# Nanobody side chains at an acidic site on a DUF4326 protein

A surface that mixes carboxylates with aromatic rings and exposed loop backbone poses a chemical problem: a binder has to cover the nonpolar groups while replacing the hydrogen bonds that the polar groups would otherwise make with water. The target here, a DUF4326 domain-containing protein from Micromonospora, presented such a site to a nanobody (VHH). All structures and outcomes were computed by a model, and none was measured.

Target sequence: MTATTTLPKRIQRRRVKGWRKPANTVIVDRTSHYGNPFKIADAIANGFADNEHDARKACLTAFDEWLDGEDDYSSVEPERRQRILDDLHLLAGKDLACPCAPGDPCHGDSLILRAAHLVVKAVTA

Starting nanobody: EVQLVESGGGVVQPGGSLRLSCAASGFTVDLYPMYWYRQAAGIERELIASINISGKTNYVDSVKGRFTISRDNSENTMYLQMNSLRAEDTGLYYCAKPRVLIKPGRGRTEEYLYWGQGTLVTVSS

Here is the predicted structure of the unmutated complex.
Amino acid sequence: MTATTTLPKRIQRRRVKGWRKPANTVIVDRTSHYGNPFKIADAIANGFADNEHDARKACLTAFDEWLDGEDDYSSVEPERRQRILDDLHLLAGKDLACPCAPGDPCHGDSLILRAAHLVVKAVTA
Amino acid sequence: EVQLVESGGGVVQPGGSLRLSCAASGFTVDLYPMYWYRQAAGIERELIASINISGKTNYVDSVKGRFTISRDNSENTMYLQMNSLRAEDTGLYYCAKPRVLIKPGRGRTEEYLYWGQGTLVTVSS
Repeated sequence: MTATTTLPKRIQRRRVKGWRKPANTVIVDRTSHYGNPFKIADAIANGFADNEHDARKACLTAFDEWLDGEDDYSSVEPERRQRILDDLHLLAGKDLACPCAPGDPCHGDSLILRAAHLVVKAVTA
Repeated sequence: EVQLVESGGGVVQPGGSLRLSCAASGFTVDLYPMYWYRQAAGIERELIASINISGKTNYVDSVKGRFTISRDNSENTMYLQMNSLRAEDTGLYYCAKPRVLIKPGRGRTEEYLYWGQGTLVTVSS
């Protein structure tokens, strides 16, 4: 059995005229239902973080806790949460595109890992 | 499950010092803003110190220069160092954290906090 160990990657959506989504890529920013509902501007406005990098960390942490089903998040966009979970298998093996710069904390990295875990779980079940 | 356990309270003479601890479980202390509140008899809880995700600290004027909030990520614990204690510092001291990192609406901060059970500080003349 030949197993690929190459994890799909996060691709930065480019702001160039005529940019097209590459093959085998899914857009996961807020124009799709895969978007992170937790906004950087809210983290800064609430005083939780003083800069964009730390605000991105907070939004990513919130995204993960929300998808994990933490009770305190139960009223936050529950339909979006369920739709992401239902569709997570569709992300397996695909690169994910969002505007986040390389190296920035981003929910796309979480989605890549979660989709990969679904494949491993299905094979070992 | 989130738990916050305060300790270090006690009886101290005016001018003395105490260090309060807030041992946390169920979350990582440096990924959340965290707060110290105090409550004197017959008065509502008062926010006295905060530390955000970026490490920025804020204090109410009545404790500024005398109290220092800090955290130790290796012990998952927040501290309040209290120096030059006064009789008016007597009260029940609570640590608190937001229930969610980013709330999507407006509301009173107290409605969105987890609280510990408190530790009693008595400054007797």

Residues were numbered sequentially along each chain, without an antibody numbering scheme. Each trial applied one or more swaps to the parent, meaning the best design up to that point, and was compared with it.

## The CDR3 edge and the CDR2 contact

In trial 1, Y114→I in the binder was predicted to leave binding about as it was. In CDR3, Y114 had rested against target D72 and hydrogen-bonded to it, whereas isoleucine, which has no hydroxyl, only grazed that residue. The bond evidently contributed little, perhaps because water could replace it. The parent was retained.

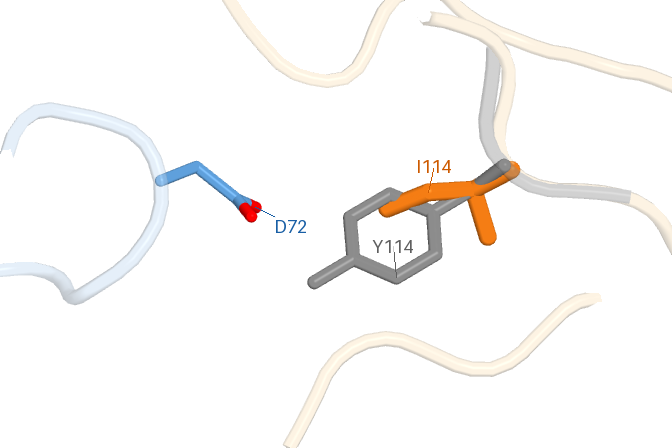
Y114→I beside target D72, with the old side chain in gray, the new one in orange and the target in blue. The close-ups each come from a single predicted structure, whose polar contacts are dashed; a bond that most other predictions lack is treated as absent in the text.

For P33→M/S54→T/V100→L, in trial 2, predicted binding was sharply down. In the parent, P33 of CDR1 lay against target F48, S54 of CDR2 hydrogen-bonded to target D54 and the backbone of D50, and V100 of CDR3 touched target D72 and Y73. The variant could not be placed on the target with confidence. All three swaps added bulk, so crowding was plausible, but none could be blamed individually, and the set was dropped.

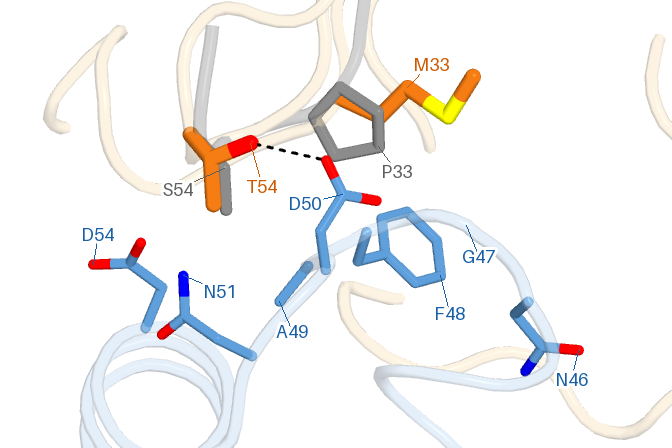
S54→T and P33→M with the target stretch from N46 to N51 and target D54.

The K56→R swap of trial 3 boosted predicted affinity. Lysine at this CDR2 position had simply lain against target D50; arginine kept that contact and added a salt bridge. Its broad guanidinium group probably met the carboxylate more readily than the lysine amine did, although the charge was the same. This variant became the parent.

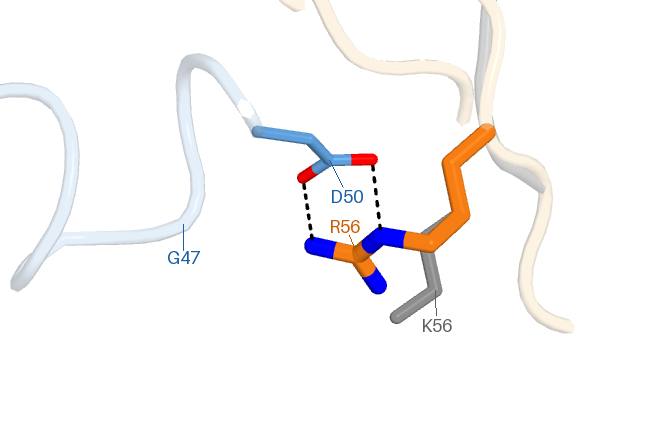
K56→R beside target G47 and D50.

## The rim and the target loop around F48

Trial 4, T28→S, was scored as neutral for predicted affinity. Neither threonine nor serine at this CDR1 position held a lasting contact with the target, so the loss of a methyl group presumably mattered little. The swap was not carried forward.

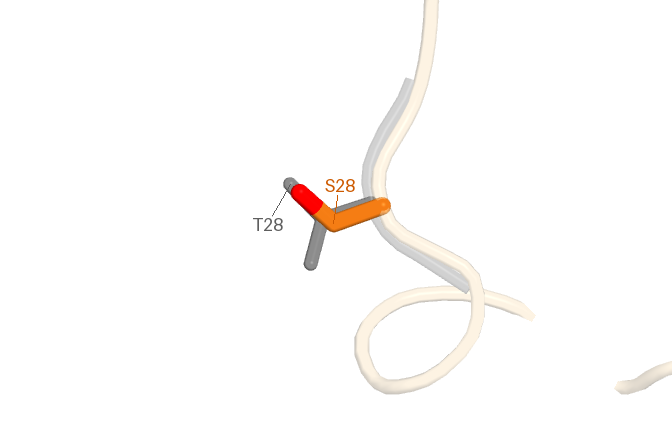
T28→S, with no target residue near enough to be drawn.

After N52→K, in trial 5, modelled binding was far worse than that of the parent. N52 of CDR2 had hydrogen-bonded to target D50 and the backbone of G47 while leaning on F48. Lysine only brushed target D50 and D54, and the nanobody shifted. Binder I53 lost its backbone hydrogen bond and packing with target F48, and binder S54 lost its bond to the D50 backbone. New contacts, from binder V100 to target E70 and from binder I102 to target A62 and Y73, did not compensate. A complementary charge apparently could not replace the fit of a short amide, and N52 stayed.

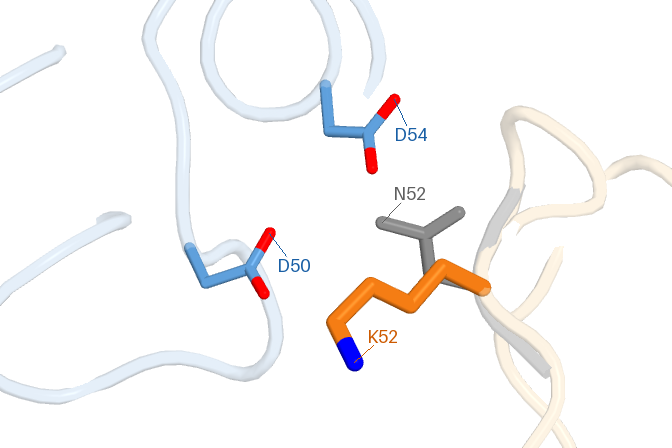
N52→K near target D50 and D54, with the old binder superimposed on the new pose.

By the model's reckoning, the R106→L variant of trial 6 was about as good a binder as the parent. This CDR3 position had no persistent target contact with either side chain, which probably explained why a charge could be removed so cheaply. The parent kept R106.

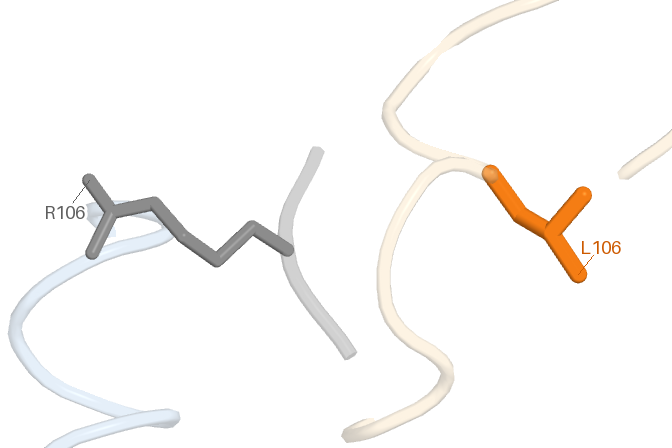
R106→L, with the old binder superimposed on the new pose and no target residue within drawing range.

## The CDR2 and CDR3 faces

In trial 7, R56→K/V100→I/L101→P was predicted to weaken binding. Lysine gave up the salt bridge to target D50, while I100 touched target D72 and Y73 as valine had. Binder L101 had sat against A58 and T61 of a target helix and made a backbone hydrogen bond to target Y73. Proline, which lacks a backbone NH, contacted target F48, T61 and A62 but did not make that bond. Either polar loss could have contributed, and trial 3 had already favored arginine at position 56. The swaps were discarded.

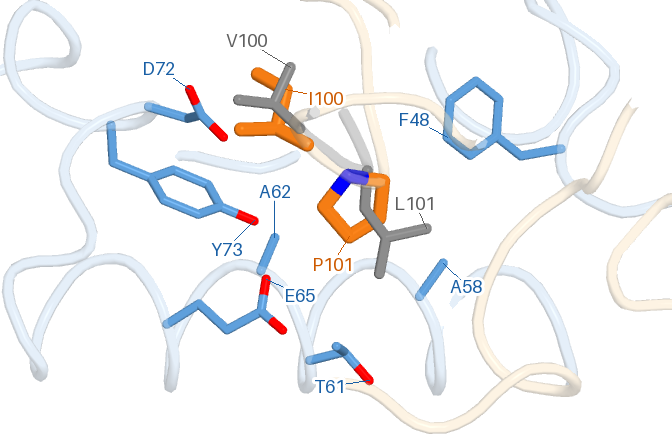
L101→P and V100→I among target residues including F48, A58, T61, A62, D72 and Y73.

The prediction for N52→L/S54→F/R99→E, in trial 8, put binding far down, and no reliable pose emerged. The CDR2 swaps removed the side-chain groups that had hydrogen-bonded to target G47, D50 and D54. In CDR3, glutamate replaced an arginine that had formed a salt bridge with target D72, potentially setting like charges together. Each change was a plausible liability, but their effects were not separated. The parent stood.

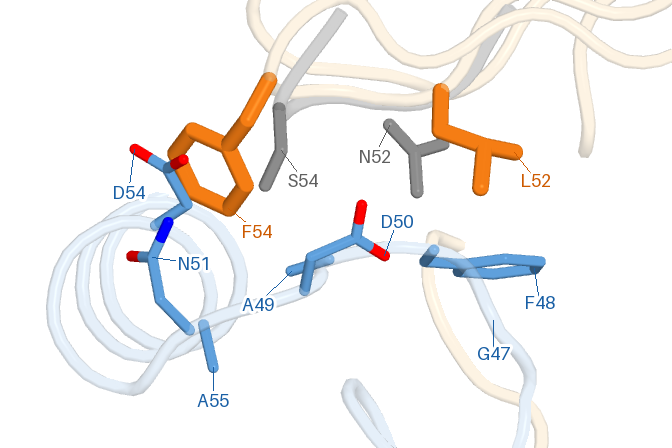
S54→F and N52→L near target G47, F48, D50 and D54, with the variant superimposed on the earlier design's pose.

The R106→H swap of trial 9 spared predicted affinity. Histidine made glancing contact with target N46, where arginine had held no steady contact. Together with the leucine variant, this suggested a tolerant position that added little to the interface. The swap was not adopted.

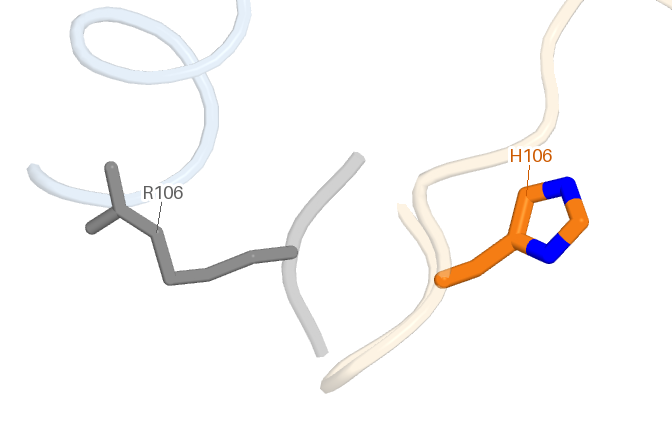
R106→H, with the old binder superimposed on the new pose and no target residue close enough to appear.

Trial 10, N52→F, was computed to be affinity-reducing. The ring lay against target D50 but could not reproduce the hydrogen bonds of asparagine. The pose again shifted, separating binder I53 from target F48 and breaking the bond from binder S54 to the D50 backbone. In exchange, binder Y35 reached target F48, V100 reached target E70, and S54 made a backbone hydrogen bond with target D54. The penalty was smaller than with lysine, but both results implied that N52 held CDR2 in register with the target loop, and it was retained.

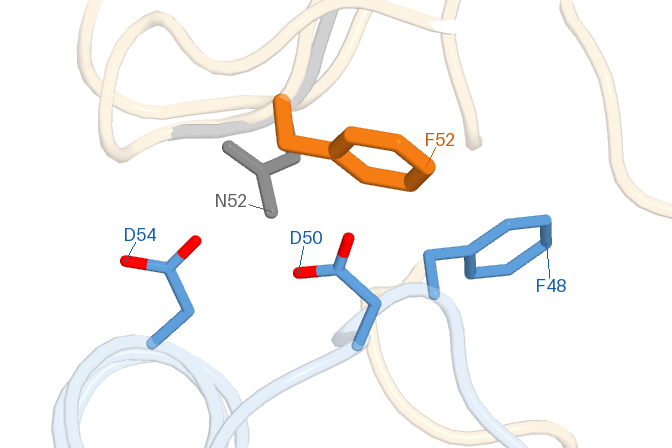
N52→F near target F48, D50 and D54, with the old binder superimposed on the new pose.

After P98→N/K103→I/R108→I, in trial 11, predicted binding was better than that of the parent. All three positions lay in CDR3. N98 touched target F48 as proline had, and neither K103 nor R108 had held a stable contact. I103 only skimmed target D72, but I108 settled against F48. Relative to the parent, binder Y32 also gained contact with target T61, I102 with target D42, and P104 with target F38. Extra nonpolar cover for the F48 ring was a reasonable explanation, although no swap was tested alone. All three entered the new parent.

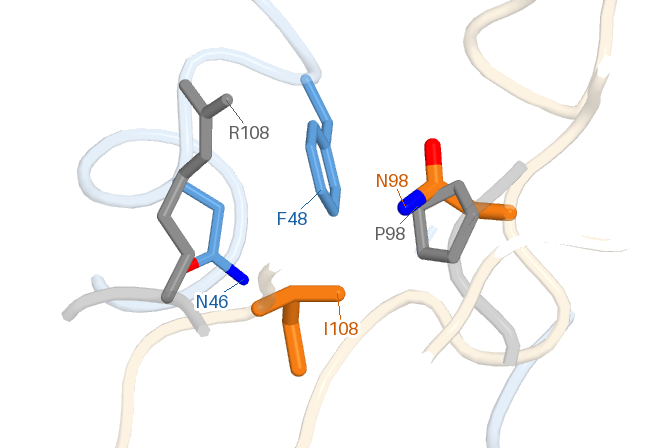
R108→I and P98→N beside target N46 and F48.

## Around the target aspartates

The model rated L31→D/R56→L/N98→Y, in trial 12, a much weaker binder than the parent. L31 of CDR1 had lightly touched target K57 and T61, and N98 had adjoined target F48. In this parent, R56 hydrogen-bonded to the backbone of target G47 as well as pairing with D50, and a leucine side chain could do neither. The variant's pose was too uncertain to show how much that mattered beside the new charge at 31 or the larger ring at 98. None of the swaps was kept.

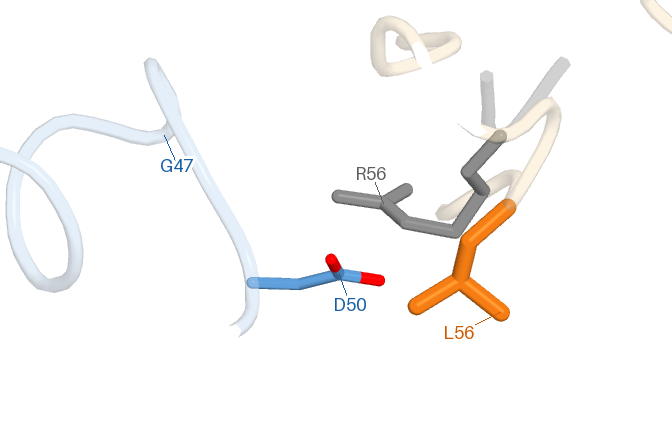
R56→L beside target G47 and D50.

In trial 13, S54→L was predicted to weaken binding greatly. Serine had nestled against target D50, hydrogen-bonding to its backbone and to target D54; with leucine, no dependable complex was obtained. The position seemed to require a side chain both small and polar. That reading also fitted the threonine and phenylalanine variants, though each had carried other swaps. S54 remained.

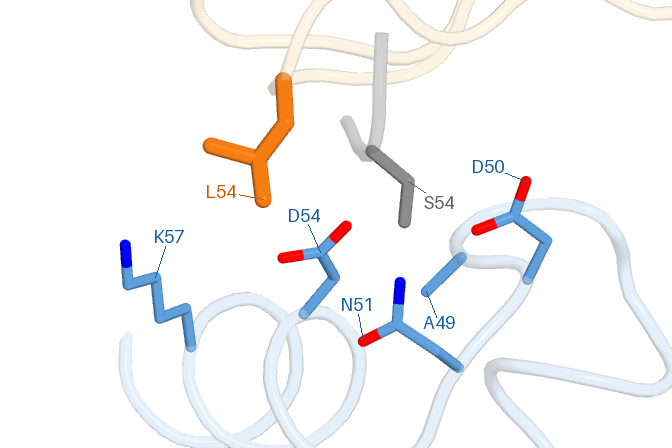
S54→L among target A49, D50, N51, D54 and K57.

For R99→I, in trial 14, computed binding fell steeply. Isoleucine still touched target D72, but the salt bridge was gone, and a new contact between binder I53 and target A58 did not offset it. The contrast with trial 1 suggested that the charged partner of D72 mattered much more than its hydrogen bond with binder Y114. The parent kept R99.

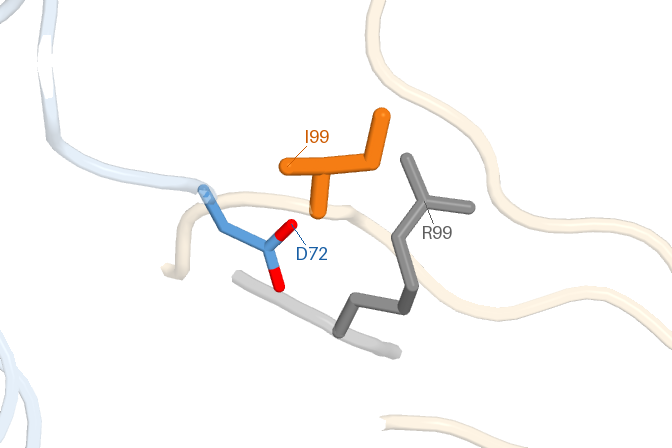
R99→I beside target D72.

## Around target N46, F48 and the adjacent helix

The G107→P swap of trial 15 raised predicted affinity. Glycine had been in marginal contact with target N46, and proline had no steady contact at all, so direct interactions did not explain the gain. Elsewhere, binder L101 gained packing against target F48. Proline restricts backbone rotation and may have steadied CDR3 in a shape suited to the site. This variant became the parent.

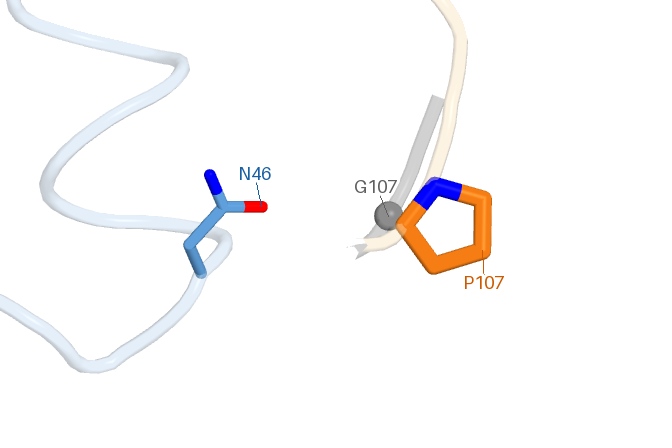
G107→P near target N46.

Trial 16, P33→A, was classed as affinity-reducing in the prediction. Both residues at this CDR1 position lay against target F48, so no lost contact accounted for the result. The proline ring may have covered the aromatic surface more fully or held the loop more firmly. P33 was retained.

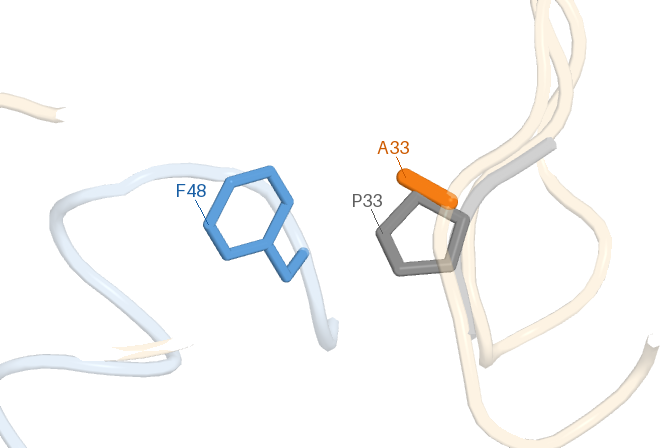
P33→A beside target F48.

After L101→Y, in trial 17, expected binding was far worse than that of the parent. Leucine had fitted among target F48, A58 and T61, with backbone hydrogen bonds to target N46 and Y73. Tyrosine kept the packing and the Y73 bond and also reached target A62, while binder R99 gained packing on target D72. Only the N46 bond was lost, which hardly explained so large a penalty. The bigger ring may have strained the fit or buried its hydroxyl unfavorably, and the swap was dropped.

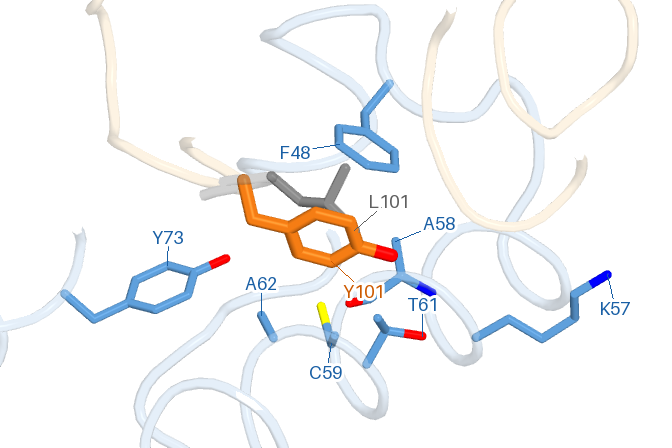
L101→Y among target residues including F48, A58, T61, A62 and Y73.

## The whole interface

The best design overall was that of trial 15, which carried K56→R/P98→N/K103→I/G107→P/R108→I. It was predicted to bind far better than the starting nanobody, and its interface was modelled with confidence.

Final nanobody: EVQLVESGGGVVQPGGSLRLSCAASGFTVDLYPMYWYRQAAGIERELIASINISGRTNYVDSVKGRFTISRDNSENTMYLQMNSLRAEDTGLYYCAKNRVLIIPGRPITEEYLYWGQGTLVTVSS

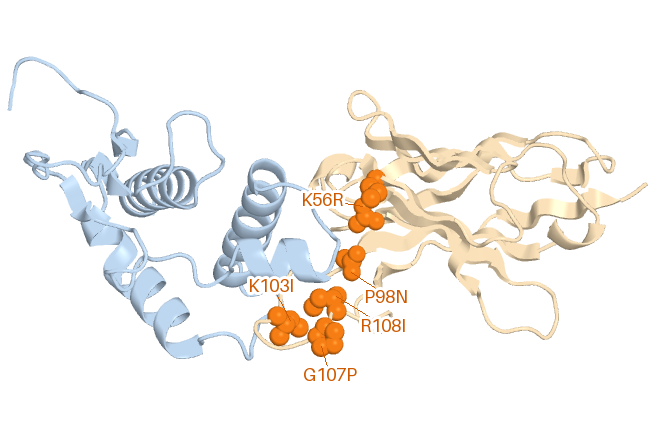
The final complex, with the target in pale blue, the binder in pale orange and side chains that differ from the start as orange spheres.

The predictions favored a closely fitted polar CDR2 against the target loop from G47 to D50 and nearby D54. On the binder, this meant a short amide at 52 and a small hydroxyl at 54, flanking the backbone hydrogen bond of I53. They also favored arginine at binder positions 56 and 99, paired with target D50 and D72, respectively.

Nonpolar contact centered on target F48, which was surrounded by binder P33, N52, I53, N98, L101 and I108. Proline was preferred to alanine at 33 and leucine to tyrosine at 101, while N98, I103 and I108 were supported only as a set. Proline at 107 helped without a steady contact of its own. Binder Y32, against target T61 and E65, and binder I102 and P104, against target F38, extended the interface but were never varied.

Binder positions 28, 106 and 114 tolerated the swaps tried. The predictions argued against long or bulky side chains at 52 and 54, a large aromatic ring at 101, and the loss of either arginine salt bridge, even when new contacts appeared elsewhere.